# Designing a minibinder against Cellulomonas FlbD

The target is the flagellar protein FlbD from Cellulomonas.

Target sequence: MIVVTRLTGDRFGINSDLIQRVESAPDTIVTLVDGTKYIVAEPLVEIISLIDERAAQVLARSQELRSTARLMAVPDRDDDERIEPPLPLRPRSV

Starting binder sequence: SSSLLEWFKYRYKYIMGDPPINFETVKDFLEAAEVKLKKRGVSDSILEKFDQLSAKVEELYKNGASDEDIKKALDQLVDFVVKELA

Co-folded model of the target and the binder:
């Protein structure tokens, strides 16, 4: 979710994964994949920045949760074999 | 001014160009339009008439009116605004 501001001043959340396009003409218009359009107060570049920042935050939080889960794990065997640094976000296909 | 008049014409053409008519999009347009009219400083009687026409559009959606009937109501609203801003 990103938070945007309608021209009324009301703030609301949009699922950024559902955004089809963002246009400036002259107000910023967000078009969702279902065709719904919102006129928002934020400039086009700010909307793009909000989308990018949201994606970055999701990635960073996912990495943090994976690191915490590993630290909470209780090994069943010798400790030196079980100590793994954080892994890449995606396991490799075999 | 001519920029606000052009804003109304452009936005109306833009929202009517994406069938079917989406209520969320129309509601967003009507609320943005009211903000623009208030900033322009139009009279209270113009704003009251605009709000009456907007309420008619919302009522038509609520009652499941056809896209054609909703379009007619939107045309009346936009024609009123265009006349008052001209």
């Amino acid at each position: 979710m990103i938070v945007v501001t309608r021209l009324t001043g009301d703030r609301f959340g949009i699922n950024s994964d559902l955004i089809q396009r963002v246009e400036s003409a002259p107000d910023t218009i967000v078009t969702l994949v279902d065709g719904t359009k919102y006129i928002v107060a934020e400039p086009l570049v700010e909307i793009i920045s909000l989308i990018d920042e949201r994606a970055a935050q999701v990635l960073a939080r996912s990495q943090e949760l994976r690191s915490t889960a590993r630290l909470m794990a209780v090994p069943d065997r010798d400790d030196d074999e079980r100590i793994e640094p954080p892994l890449p976000l995606r396991p490799r296909s075999v | 001014s001519s920029s606000l008049l052009e804003w109304f014409k452009y936005r109306y053409k833009y929202i009517m160009g994406d069938p079917p008519i989406n209520f969320e999009t129309v509601k967003d347009f009507l609320e943005a339009a009211e903000v623009k009219l208030k900033k322009r400083g139009v009279s209270d009687s113009i704003l009251e008439k605009f709000d009456q026409l907007s309420a008619k559009v919302e009522e038509l959606y609520k009652n499941g009116a056809s896209d054609e009937d909703i379009k007619k109501a939107l045309d009346q609203l936009v024609d009123f605004v265009v006349k008052e801003l001209a």

None of these binders has been made or tested, so every structure and outcome here is computed rather than measured.

## Around target T36 and K37

Q: What does D18G+T25A do to the starting binder?

A: The candidate ranks far lower. In the starting binder, loop residue D18 forms a salt bridge with target K37, while T25 on helix 2 hydrogen-bonds to that lysine's backbone. Glycine and alanine lack the groups for these bonds, and no reliable binding position emerges. The starting binder remains the working design.

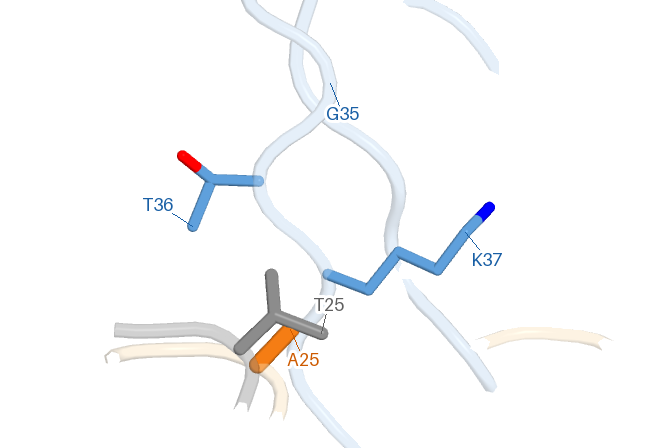
Binder mutation T25A beside target G35, T36 and K37, with the old side chain gray, the new one orange and target residues blue. In every panel, a dashed line is a polar contact in that particular model; the description keeps to bonds found in a majority of the models.

Q: How does N22D+T25Y fare?

A: It is predicted to weaken binding greatly. The binder's loop residue N22, which hydrogen-bonds to target T36, becomes charged, and compact T25 becomes a bulky ring. Crowding at target K37 is plausible, but the predicted placement is too uncertain to confirm it.

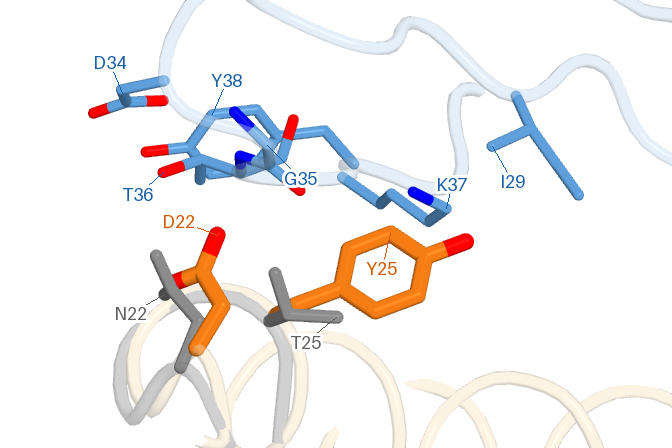
N22D+T25Y laid onto the working design's pose, near target T36, K37 and Y38.

Q: What happens with R11I+T25Q?

A: The modelled interaction gets weaker. On helix 1, I11 still rests against target I29 and I39 but loses arginine's hydrogen bond to the target A25 backbone. Binder Q25 keeps the backbone bond to target K37 without threonine's close fit. Binder N22 and E24 also lose contacts with target T36, and E31 loses its salt bridge to target R6, suggesting a wider shift.

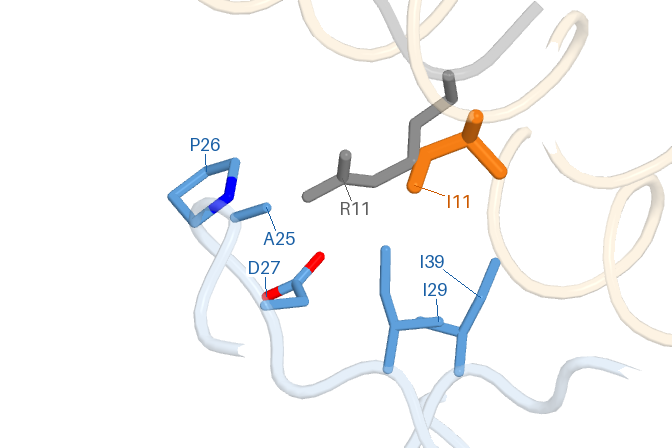
R11I beside target A25, I29 and I39.

Q: Where does N22A+E24Y rank?

A: It ranks lower than the working design. Alanine removes the loop's hydrogen bond to target T36. On helix 2, E24 lies against target T36 and Y38 and hydrogen-bonds to the latter, whereas tyrosine only grazes this strand. The larger side chain apparently does not make up for the lost polar contacts.

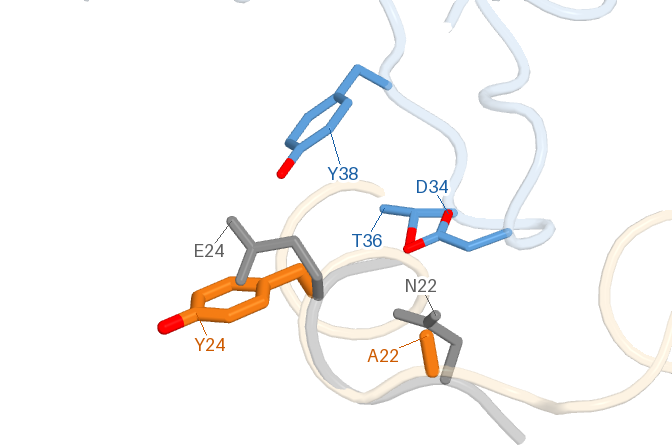
N22A+E24Y with target D34, T36 and Y38.

## Helix 2 and target R6

Q: What is the effect of D28N+V35A?

A: Predicted binding weakens. Binder D28 pairs with target R6, lies against Y38 and hydrogen-bonds to the I39 backbone, while binder V35 touches target T8. The mutations remove a charge and trim a nonpolar side chain, but without a dependable pose their roles are unclear.

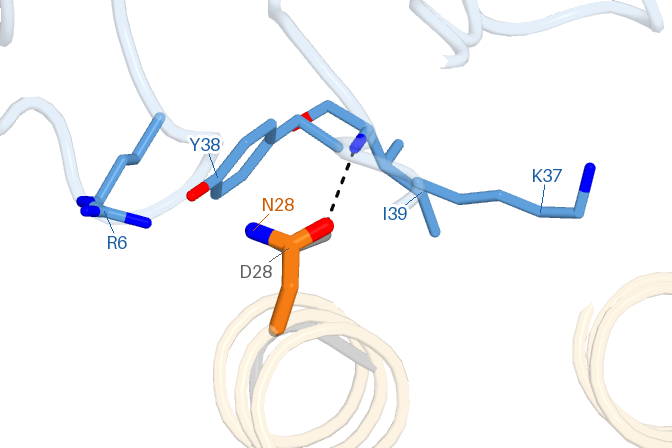
D28N among target R6, Y38 and I39.

Q: How does D28S+A32R compare?

A: It ranks much lower. Serine gives up the charge facing target R6, and arginine replaces a small alanine nestled against target L7. There may be too little room for a long, charged side chain there, though the candidate has no trustworthy placement to show this.

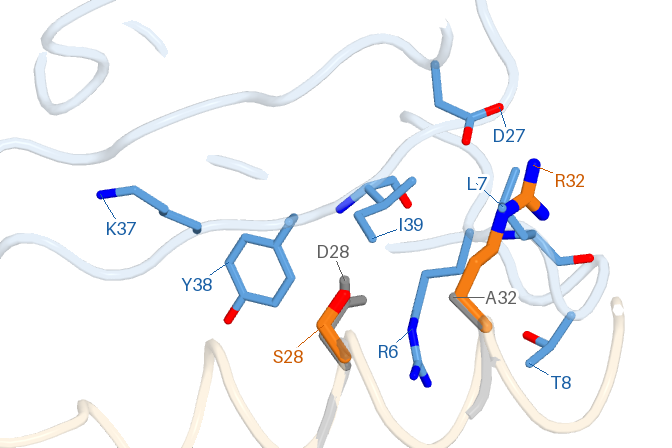
D28S+A32R overlaid on the working design's pose, with target R6, L7 and Y38.

Q: And D28Y+E31D?

A: The modelled interaction gets much weaker. Both original binder residues form salt bridges with target R6. Tyrosine replaces one acid with a large ring, and aspartate shortens the other's reach. Altering both together may be costly, but the new contacts cannot be established.

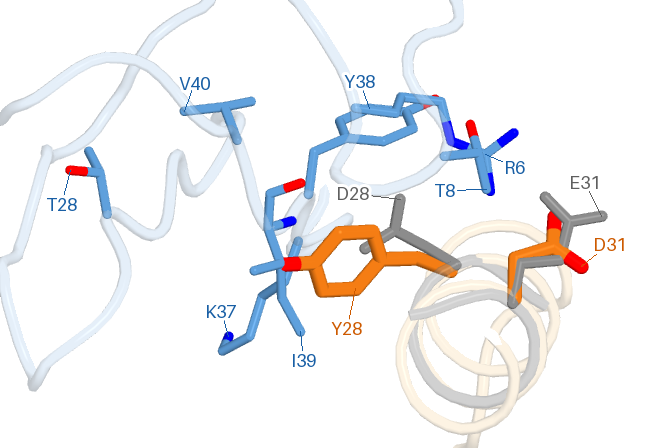
D28Y+E31D superimposed on the working design's pose, near target R6, Y38 and I39.

## Across both helices and their connecting loop

Q: What does Y14N+V35Y do?

A: It ranks about the same, so the working design stays. On helix 1, Y14 hydrogen-bonds to target E23 and lies against I29 and K37, all of which asparagine merely brushes. On helix 2, Y35 reaches target L7 as well as T8. Binder R11 loses its backbone hydrogen bond, E31 its salt bridge and A32 its contact with target L7. The new tyrosine may offset these losses, or they may cost little.

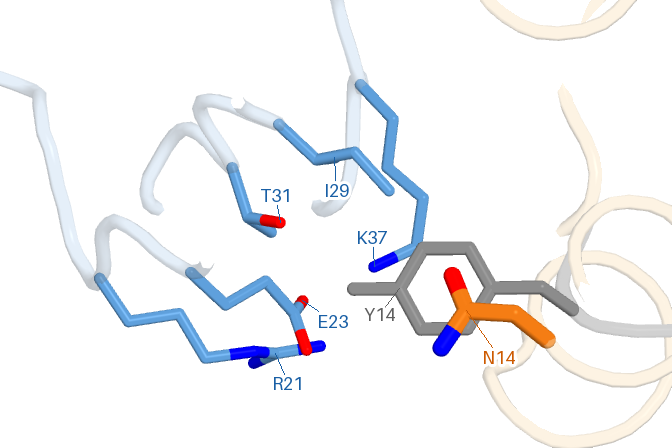
Y14N facing target E23, I29 and K37.

Q: What comes of N22D+V35T?

A: A large drop in predicted binding. Aspartate changes the loop's hydrogen-bond partner for target T36, and threonine adds polarity against target T8. The resulting pose is unreliable. Both candidates containing N22D fall far, hinting that an acid is unwelcome there, though neither isolates it.

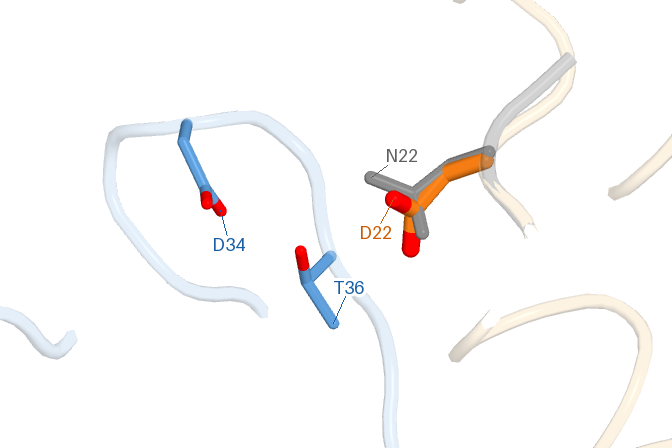
N22D laid onto the working design's pose, beside target D34 and T36.

Q: How does T25Q+D28Q turn out?

A: It ranks far below the working design. Binder T25 and D28 use short side chains to hydrogen-bond to the backbone of target K37 and I39. Longer glutamines might hold helix 2 away from that strand, although no convincing complex is predicted.

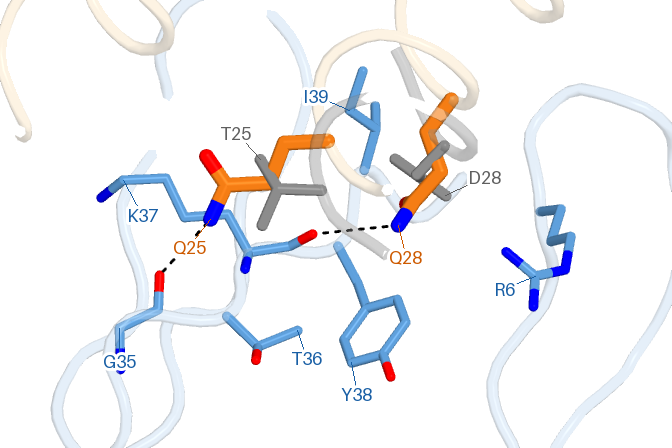
T25Q+D28Q with target R6, K37, Y38 and I39.

Q: What about A32E+K36N?

A: It is predicted to weaken binding sharply. Glutamate puts a charge where alanine meets the nonpolar target L7, and asparagine removes the positive charge paired with target D27. Either could be responsible, and the binder's new position is uncertain.

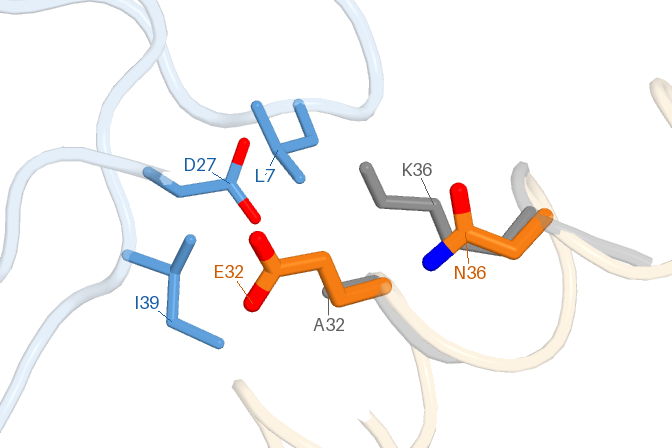
A32E+K36N overlaid on the working design's pose, near target L7, D27 and I39.

Q: Where does E31H+V35I land?

A: It ranks far lower. Histidine cannot supply the negative charge facing target R6, and isoleucine adds bulk at target T8. With no reliable pose, the contacts do not explain why the drop is so large.

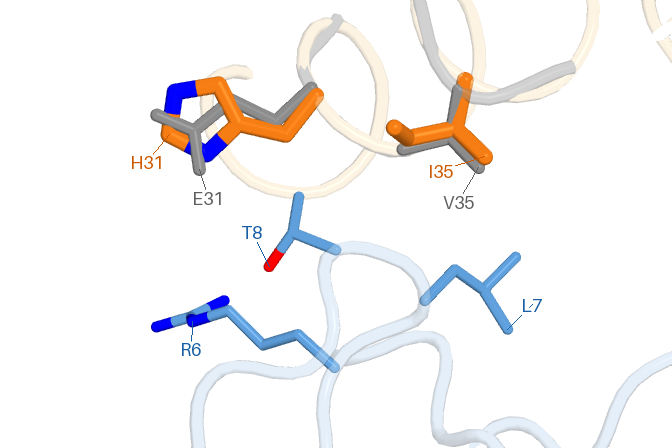
E31H+V35I beside target R6, L7 and T8.

## Helix 1 and target I29 and I39

Q: What happens with R11L+Y14T?

A: The candidate ranks far higher and becomes the working design. Leucine keeps the contacts with target I29 and I39 while giving up the hydrogen bond to the A25 backbone. Threonine leaves target E23 and K37 and settles against A25 and I29. Binder F29, on helix 2, now reaches target I39. Smaller side chains may let the binder sit more snugly on this nonpolar patch, but neither mutation can be credited alone.

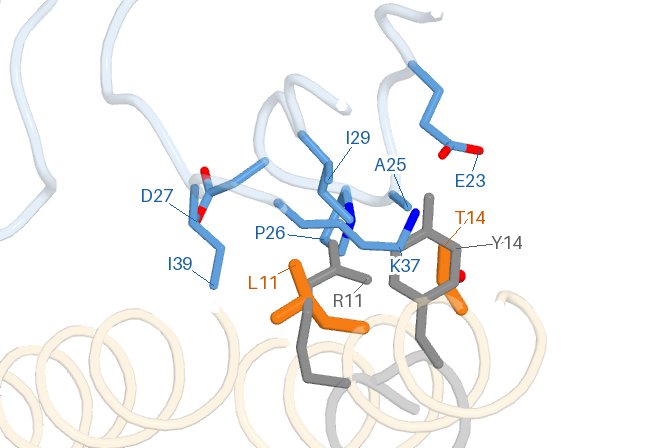
R11L+Y14T with target E23, A25, I29 and I39.

Q: What does L11T+G17R do to this working design?

A: It is predicted to strengthen binding, and both mutations are carried forward. Binder T11 lets go of target I29, keeps I39 and restores a hydrogen bond to the A25 backbone. Glycine 17, at the end of helix 1, has no lasting contact, whereas arginine forms a salt bridge with target E23. Binder W7 also gains contact with target I39. Together these gains seem to outweigh placing arginine near the positively charged target R21 and K37.

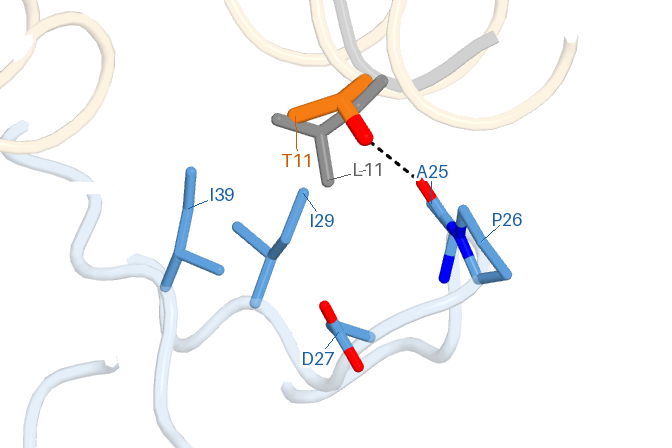
L11T beside target A25, I29 and I39.

## The salt bridges

Q: How does D28S+E58T compare?

A: Predicted binding is essentially unchanged, and the mutations are not kept. Serine loses the salt bridge to target R6 but retains the contact with Y38 and the bond to the I39 backbone. Binder W7 slips off target I39, and position 58, on helix 3, has no stable contact before or after. The charge at binder position 28 therefore looks dispensable in this design.

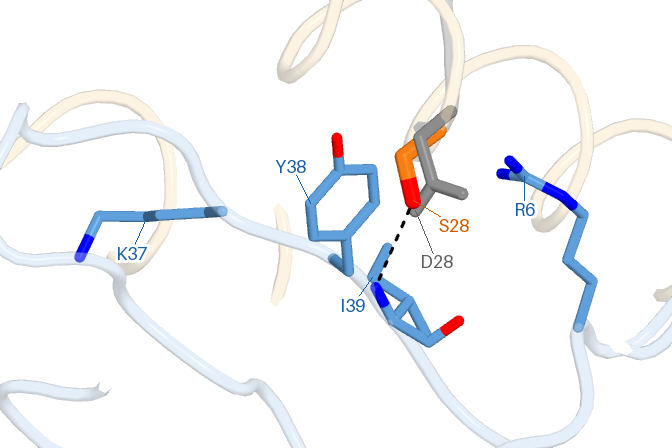
D28S among target R6, Y38 and I39.

Q: What is the effect of R17Y+K36Y?

A: The modelled interaction gets weaker, so the working design stands. Binder Y17 loses the salt bridge to target E23 and finds no steady replacement. Binder Y36 trades the salt bridge to target D27 for a hydrogen bond and lies against L7 and D27. Binder P20 gains contact with target G35, while I15 loses its contact with target K37. The new contacts apparently do not repay the lost charge pairs.

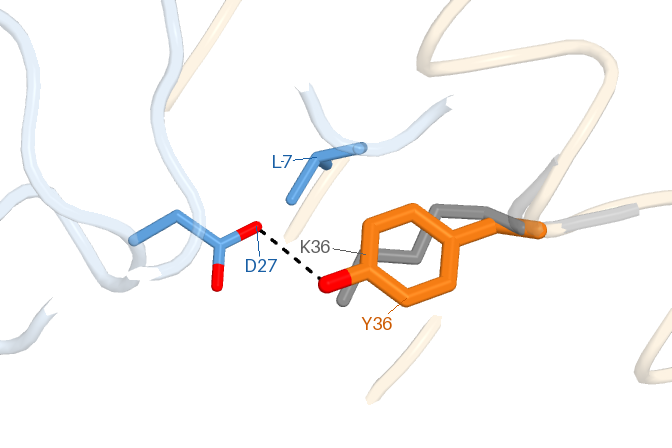
K36Y with target L7 and D27.

## The whole interface

The best design comes from the L11T+G17R candidate. It carries R11T+Y14T+G17R relative to the starting binder, ranks far higher than that binder and has a confidently predicted interface.

Final binder sequence: SSSLLEWFKYTYKTIMRDPPINFETVKDFLEAAEVKLKKRGVSDSILEKFDQLSAKVEELYKNGASDEDIKKALDQLVDFVVKELA

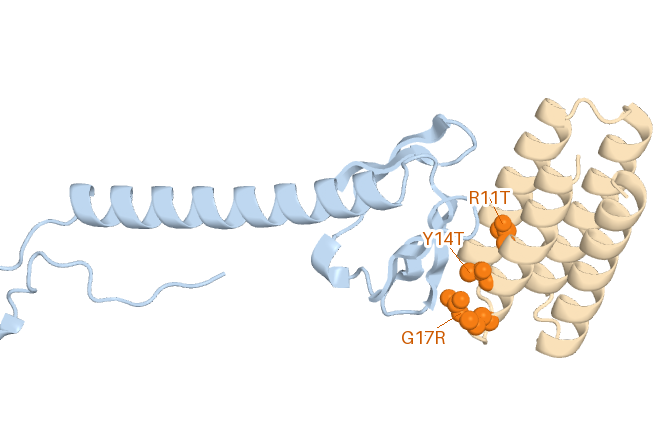
The final complex, with the target pale blue, the binder pale orange and the side chains of R11T+Y14T+G17R as orange spheres.

On helix 1, the predictions favor compact side chains at binder positions 11 and 14, facing target A25, I29 and I39, with W7 and helix 2's F29 also meeting target I39. Arginine at position 17, reaching target E23, is favored in combination with T11.

Along the target strand from T36 to I39, they favor keeping the binder's hydrogen-bonding N22, E24 and T25, plus a short polar residue at 28, either aspartate or serine in the final design. Small, nonpolar A32 and V35 suit target L7 and T8. Binder D18 pairs with target R21 and K37, binder E31 with target R6, and binder K36 with target D27.

The predictions argue against longer side chains at binder positions 25 and 28, an acid at 22 and a large charged residue at 32. Because every candidate pairs two mutations, these preferences for single positions remain inferences.